Mutating an antibody Fv against the putative regulatory protein GX123_10760

The target is the bacterial putative regulatory protein GX123_10760: MRMINIGFGNMVSEGRIIAVINPDSAPIRRMVQDARESKTLVDATAGRRMRAVIITDSGSIILSALQPETVAARVREGDKT

The starting Fv, numbered sequentially along each chain, is the first baseline: VH: QVQLVQSGAEVKKPGSSVKVSCKASGYTFSNDHVHWVRQAPGQGLEWIGYIFPFTGTTEYNQKFKDKATITADESTNTAYMELSSLRSEDTAVYYCARLDDPDDYWGQGTLVTVSS VL: DIQMTQSPSTLSASVGDRVTITCSASSSTSQLHWYQQKPGKAPKLLIYTISNLLSGVPARFSGSGSGTEFTLTISSLQPDDFATYYCHQTGSFPFTFGQGTKVEVK

Predicted structure:
């Protein structure tokens, strides 16, 4: 099981990530709000601007201050291909 | 033209409380944390804590956890910090700030003076 | 808490001098920033993440360092540069500032 850093020393399992999405659209922001209300939201922004919404296979939503491209690059790094 | 405009200076007696406001404009208020930083006269800067308006999540410097309460009102794009049980050492300029690399924006500061 | 210790606390200098301010952290960090503050004003970000110069900040300012030791350098001091400078870390809660370095006219 490989863990990747999603900012501020927070780690997520590479294999549990379904999508990494820009948070600027209304539907995505509503999804984040719904996750907060159902207590399935993890805020890993650590005082920085929310730049990425990470959707996991459990349905939990993780907020990160890393650019979506940076998170995606870290997922690929472990693949070496 | 991001702006953070704070409420005016306050003079308070020991034991009372004060609520400082920070009204944001020029950006989507809910997307960024609002930080609070203080500076006592002739002294350096101290980070108090933040709120993320979108989630309501707060984080506090442990030193201020029982002193400060940070809230936000998305309908008015305004963050608040309430200081309780004021003492003379709470005399300081209090800043709100939006801290995001490389875009750093600060309010003008609110002087809170605590004297008997 | 990560303690940030600046040296010197006060520095007397003349226009044209090379000014060096150091910041020592009690634990390693990569999230170190430099601020300038003038009396009666809010702090102003100069350098973020050790060495990145903010747009609009004069090129005479530079930052360097890694681990626990960091340096702000002003290559040729100008009249506008007399101010207090703070290092600031945002790599670990609580976020902390150095105690400040006042750069004043000799």
């Amino acid at each position: 099981m490989r863990m990747i850093n999603i900012g501020f020393g927070n780690m997520v399992s590479e294999g549990r990530i379904i999508a990494v999405i820009n948070p600027d659209s209304a539907p995505i922001r509503r999804m984040v709000q719904d996750a907060r209300e159902s207590k399935t939201l993890v805020d890993a922004t650590a005082g920085r601007r929310m730049r990425a919404v990470i959707i996991t296979d459990s349905g939990s939503i993780i907020l990160s201050a890393l650019q979506p491209e940076t998170v995606a690059a870290r997922v690929r790094e472990g693949d070496k291909t | 033209q991001v702006q953070l405009v704070q409420s005016g200076a306050e003079v308070k007696k020991p034991g009372s409380s004060v609520k400082v406001s920070c009204k944001a404009s020029g950006y989507t208020f809910s997307n960024d944390h609002v930080h609070w930083v203080r500076q006592a006269p002739g002294q350096g800067l101290e980070w108090i804590g933040y709120i993320f308006p979108f989630t309501g999540t707060t984080e506090y410097n442990q030193k201020f956890k029982d002193k400060a309460t940070i809230t936000a009102d998305e309908s008015t794009n305004t963050a608040y910090m309430e200081l309780s049980s004021l003492r003379s050492e709470d005399t300081a300029v209090y800043y709100c700030a939006r801290l995001d690399d490389p875009d750093d924006y600060w309010g003008q500061g609110t002087l809170v003076t605590v004297s008997s | 808490d990560i303690q940030m210790t600046q040296s010197p606390s006060t520095l007397s200098a003349s226009v044209g001098d090379r000014v060096t301010i150091t910041c020592s952290a009690s634990s390693s960090t990569s999230q170190l920033h430099w601020y300038q503050q003038k009396p009666g004003k809010a702090p102003k970000l100069l350098i973020y993440t050790i060495s990145n110069l903010l747009s609009g900040v004069p090129a005479r300012f530079s930052g360097s360092g890694s681990g626990t030791e960091f340096t702000l350098t002003i290559s040729s001091l100008q009249p506008d540069d007399f101010a207090t400078y703070y290092c600031h870390q945002t790599g670990s809660f609580p976020f902390t500032f150095g105690q400040g370095t006042k750069v004043e006219v000799k």

All structures and binding outcomes here come from computed predictions, not measurements.

True or false: VH p.Asp32Tyr is predicted to favor binding. False; predicted binding is essentially unaffected. In CDR-H1, Asp32 packs against target Arg49 and forms a salt bridge with it. Tyrosine keeps only the packing, and VH Asp100 also loses its bridge to Arg49. Positively charged VH Arg98 no longer lies near that arginine, which may offset the losses. The baseline stands.

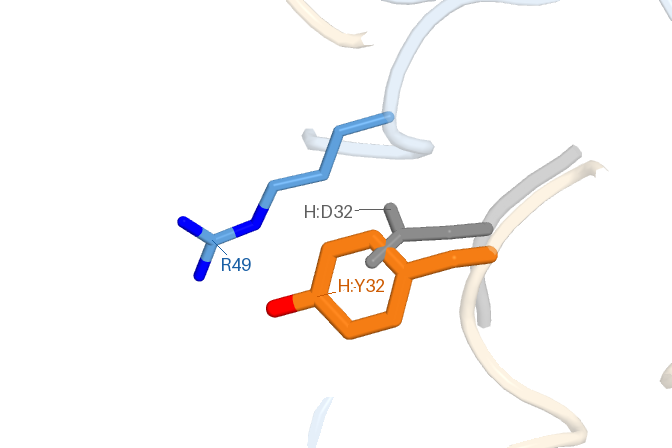
VH p.Asp32Tyr beside target Arg49, with the old side chain gray, the new one orange and the target blue. In every panel, a dashed line is a polar contact in that particular model; the text follows the consensus of the predictions, so the two can differ.

Does VH p.Phe52Ile strengthen predicted binding? No, it weakens it. This CDR-H2 phenylalanine rests against target Asp43 and Met50. The isoleucine variant cannot be placed reliably, so its contacts are unknown, but a shorter, branched side chain may cover this surface less well than a flat ring. Phe52 stays.

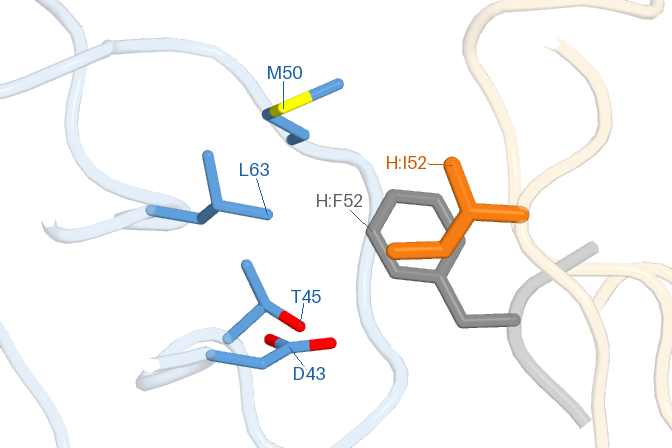
VH p.Phe52Ile with target Asp43, Thr45, Met50 and Leu63.

True or false: the VH p.Thr55Gly variant is predicted to bind less tightly than the baseline. True. Thr55, also in CDR-H2, packs against target Arg36 and Leu41, and its backbone hydrogen-bonds to Arg36. The variant's position on the target is uncertain. Glycine presumably gives up the packing and loosens the loop, and it is not kept.

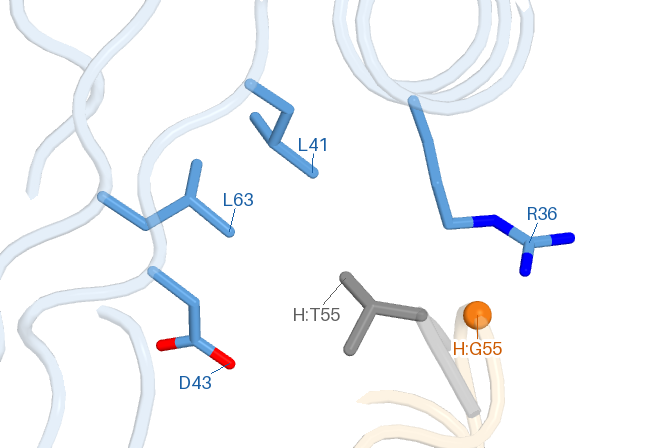
VH p.Thr55Gly, overlaid on the baseline pose, with target Arg36, Leu41, Asp43 and Leu63.

True or false: VL p.Thr90Arg should favor binding in the model. True, and by a wide margin. In CDR-L3, threonine only grazes target Phe8 and Arg48. Arginine packs against Arg48 and hydrogen-bonds to it through its own backbone. Arginines can stack despite their like charges, so the added contact plausibly outweighs the repulsion.

The heavy chain adjusts too. VH Asp32 trades its salt bridge for a hydrogen bond to the target Arg49 backbone, while VH Asn31 and Phe54 gain bonds to target Asp24 and Gln33. This variant becomes the baseline.

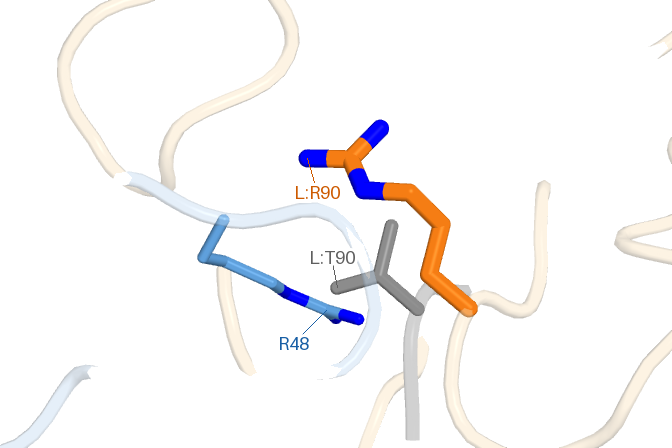
VL p.Thr90Arg beside target Arg48.

Is VH p.His33Glu expected to strengthen binding? No, predicted binding gets much weaker. This CDR-H1 histidine lies against target Gly47 and hydrogen-bonds to the Arg48 backbone. No dependable pose emerges with glutamate. Its charge may be poorly accommodated near backbone carbonyls and target Asp43, even with arginines nearby. The mutation is dropped.

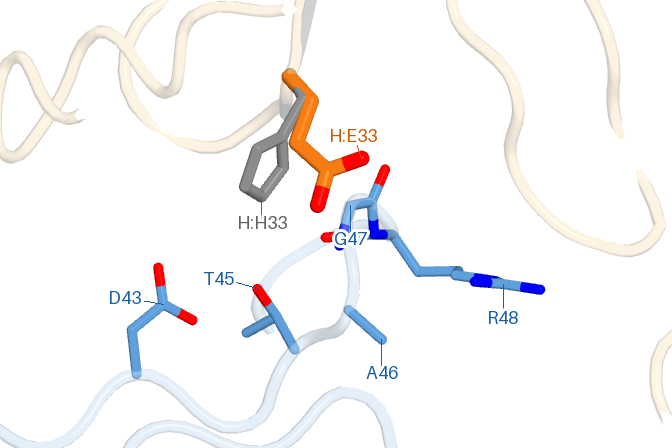
VH p.His33Glu, overlaid on the baseline pose, with target Asp43, Thr45, Ala46, Gly47 and Arg48.

True or false: the VH p.His33Ser variant binds less tightly than the baseline in the model. False; it is predicted to bind more tightly. Serine gives up the bond to the target Arg48 backbone but still touches Gly47, and VL Phe93 gains packing against target Ala46. Taken with the glutamate result, this suggests that a small, neutral residue lets the target loop settle best. Ser33 joins the baseline.

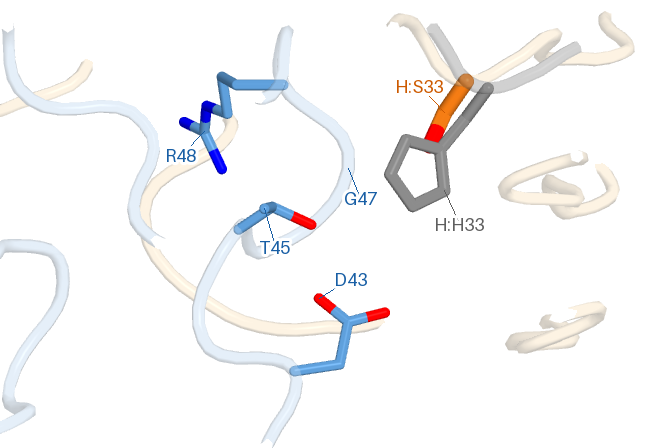
VH p.His33Ser with target Asp43, Thr45, Gly47 and Arg48.

True or false: VH p.Thr57Gln would favor predicted binding. False; it makes little difference. In this baseline, the CDR-H2 threonine hydrogen-bonds to target Asp43, whereas glutamine makes only a glancing contact. That bond apparently contributes little, and threonine is retained.

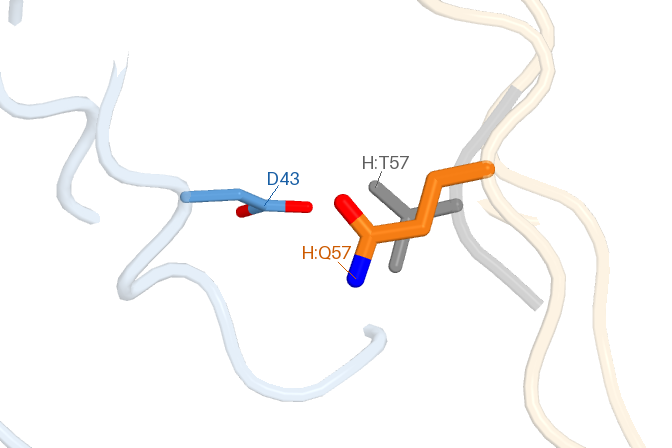
VH p.Thr57Gln beside target Asp43.

Does VH p.Thr57Ser strengthen computed binding? No, it stays about the same. Serine preserves the hydroxyl and the hydrogen bond to target Asp43, and VH Tyr50 picks up contact with target Ala46. Threonine's methyl group seems dispensable, but the baseline is unchanged.

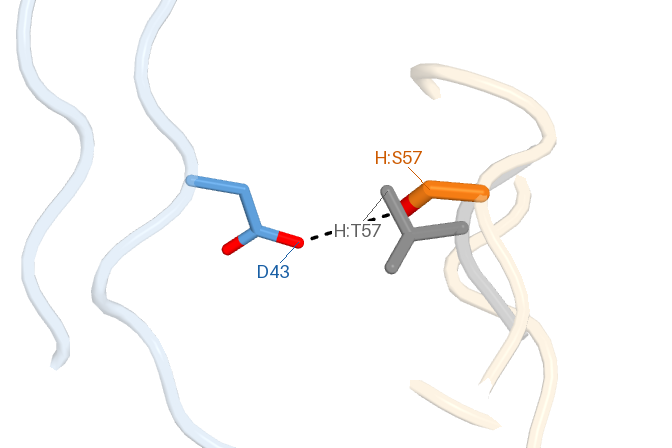
VH p.Thr57Ser beside target Asp43.

True or false: the VH p.Phe54Leu variant is expected to bind less tightly than the baseline. False; predicted binding is tighter. In CDR-H2, phenylalanine packs against target Met50 and the helix residues Arg29 and Val32. Leucine keeps all three and adds packing and a backbone hydrogen bond with Gln33, suggesting that it fits the helix more snugly. VH Asn31 exchanges its bonds to target Asp24 and Arg29 for packing against Met50. Leu54 is carried forward.

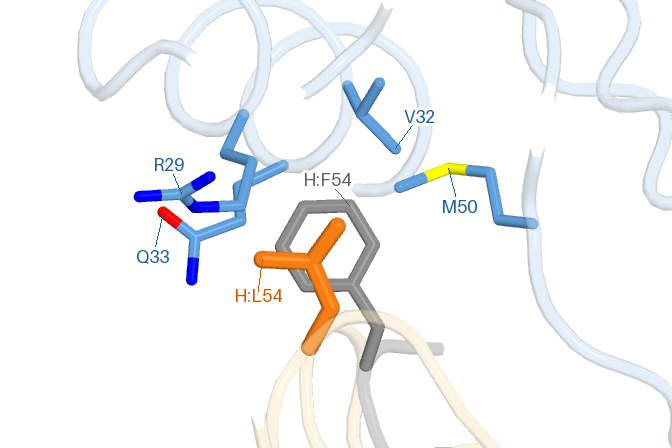
VH p.Phe54Leu with target Arg29, Val32, Gln33 and Met50.

True or false: VL p.Phe95Leu is predicted to favor binding. False; it disfavors it. This CDR-L3 ring only brushes target Ala46 and Arg48, and leucine makes no lasting contact. Farther away, VH Leu54 loses its hold on target Arg29 and Gln33, although VH Phe52 gains contacts. The ring may help by supporting the neighboring binding loops, and it stays.

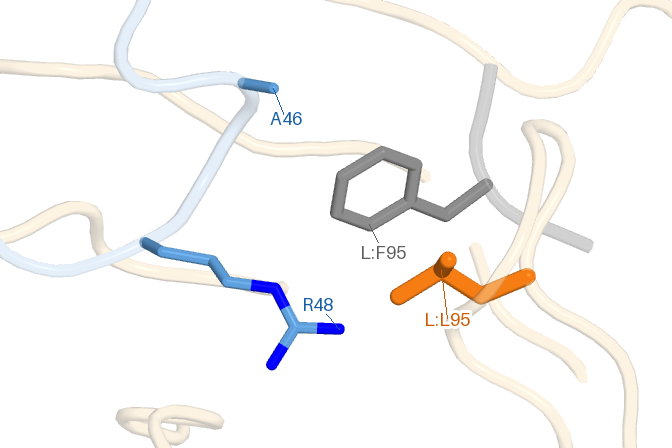
VL p.Phe95Leu with target Ala46 and Arg48.

Does VH p.Asp100Trp strengthen binding in the model? No, predicted binding falls sharply. From CDR-H3, aspartate forms a salt bridge with target Arg51, packs against Arg49 and hydrogen-bonds to its backbone. Tryptophan holds none of these steadily, and neighboring VH Asp101 loses its bridge to target Arg48. A compact acid appears to suit this basic stretch far better than a bulky neutral ring. Asp100 remains.

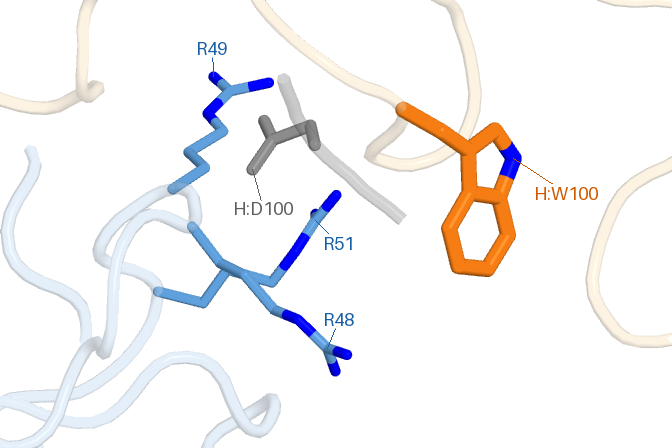
VH p.Asp100Trp with target Arg48, Arg49 and Arg51.

True or false: the VH p.Asp32Trp variant has weaker predicted binding than the baseline. True, much weaker. Tryptophan still packs against target Arg49 but loses aspartate's bond to its backbone. The backbone bond between VH Asn31 and target Met50 also disappears, and VH Leu54 loses helix contacts. Tyrosine was tolerated on the starting design, so the cost may reflect tryptophan's greater bulk or the interface having since rearranged. Asp32 is kept.

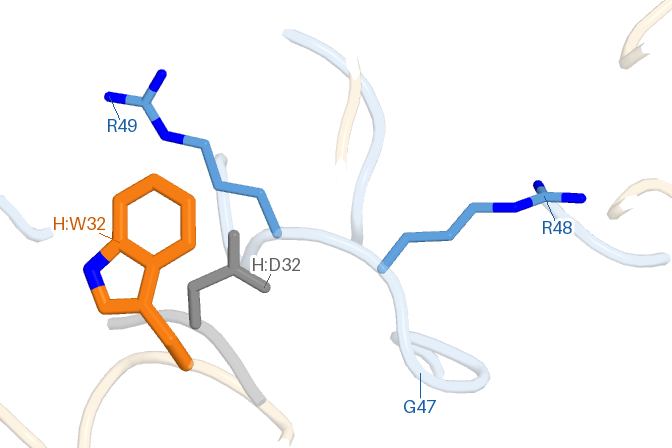
VH p.Asp32Trp with target Gly47, Arg48 and Arg49.

True or false: VH p.Asp101Gly would favor computed binding. False; it would disfavor it. This CDR-H3 aspartate forms a salt bridge with target Arg48, while glycine has no stable contact. VH Leu54 again slips from target Arg29 and Gln33. The missing charge is a likely cause, perhaps along with a more flexible loop, and the baseline stands.

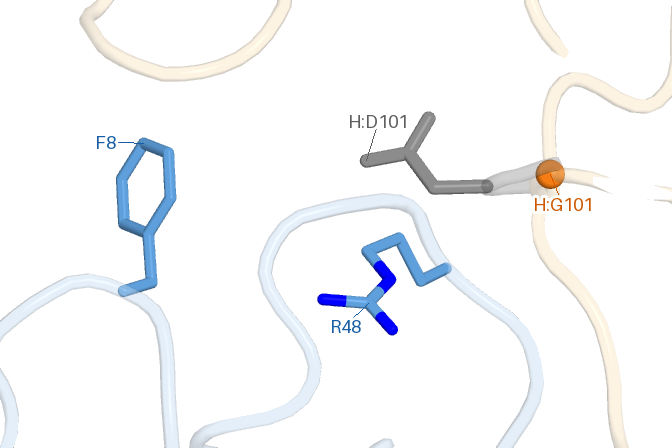
VH p.Asp101Gly with target Phe8 and Arg48.

Does VH p.Thr57Gln strengthen predicted binding now that the baseline carries VH Leu54? Yes, it does. Thr57 now hydrogen-bonds to target Arg36 rather than Asp43. Glutamine keeps that bond, and VH Asn31 gains one to the target Pro23 backbone. The longer amide may meet Arg36 more comfortably, though the contacts do not fully explain the gain. A previously neutral mutation thus helps in a new setting, and it enters the baseline.

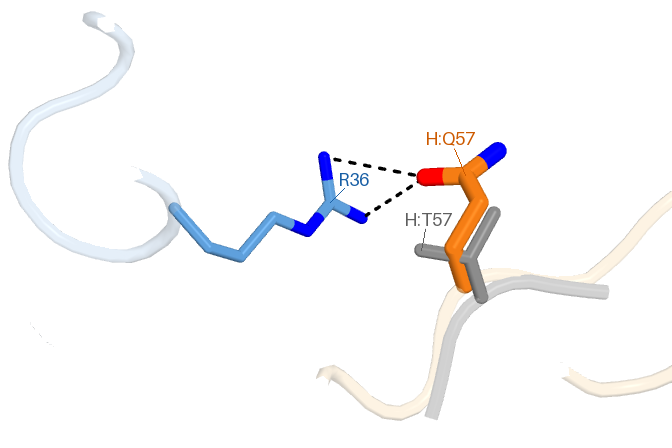
VH p.Thr57Gln beside target Arg36.

True or false: the VH p.Leu54Glu variant is modelled to bind less tightly than the baseline. True, by a large margin. Glutamate keeps the backbone bond to target Gln33 but loses leucine's packing against Arg29, Val32, Gln33 and Met50. The bonds from VH Asn31 to target Pro23 and from framework VH Glu74 to target Gln33 also go. Despite the nearby arginine, this patch seems to need a nonpolar side chain. Leu54 stays.

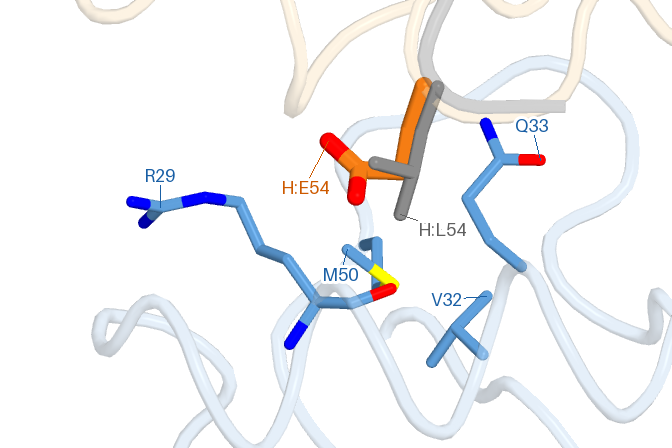
VH p.Leu54Glu with target Arg29, Val32, Gln33 and Met50.

The best design combines VH p.His33Ser, p.Phe54Leu and p.Thr57Gln with VL p.Thr90Arg. Its interface is confidently modelled, and its predicted binding is far stronger than that of the starting Fv.

Its sequence is: VH: QVQLVQSGAEVKKPGSSVKVSCKASGYTFSNDSVHWVRQAPGQGLEWIGYIFPLTGQTEYNQKFKDKATITADESTNTAYMELSSLRSEDTAVYYCARLDDPDDYWGQGTLVTVSS VL: DIQMTQSPSTLSASVGDRVTITCSASSSTSQLHWYQQKPGKAPKLLIYTISNLLSGVPARFSGSGSGTEFTLTISSLQPDDFATYYCHQRGSFPFTFGQGTKVEVK

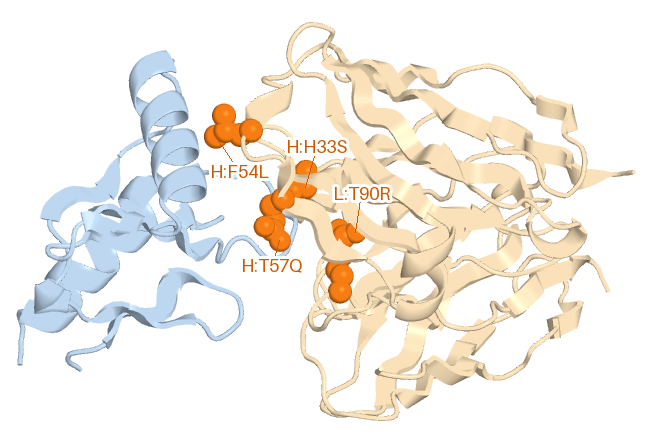
The final complex, with the target pale blue, the binder pale orange and the mutated side chains as orange spheres.

Against this target, the predictions favor a close fit to the stretch from Gly47 to Arg51. That means aspartates at VH 100 and 101 to pair with its arginines, aspartate at VH 32 to bond with its backbone, a small neutral residue at VH 33 against Gly47, and arginine at VL 90 alongside Arg48.

Toward the target's helix and Met50, they favor an aromatic ring at VH 52, leucine at VH 54 and threonine at VH 55. With that leucine in place, glutamine at VH 57 suits target Arg36. Phenylalanine at VL 95 is worth keeping despite its slight contact.

The predictions argue against tryptophan at VH 32 or 100, glycine at VH 55 or 101, and glutamate at VH 33 or 54. Although this surface is rich in arginine, negative charge appears useful only where it meets a well-placed partner.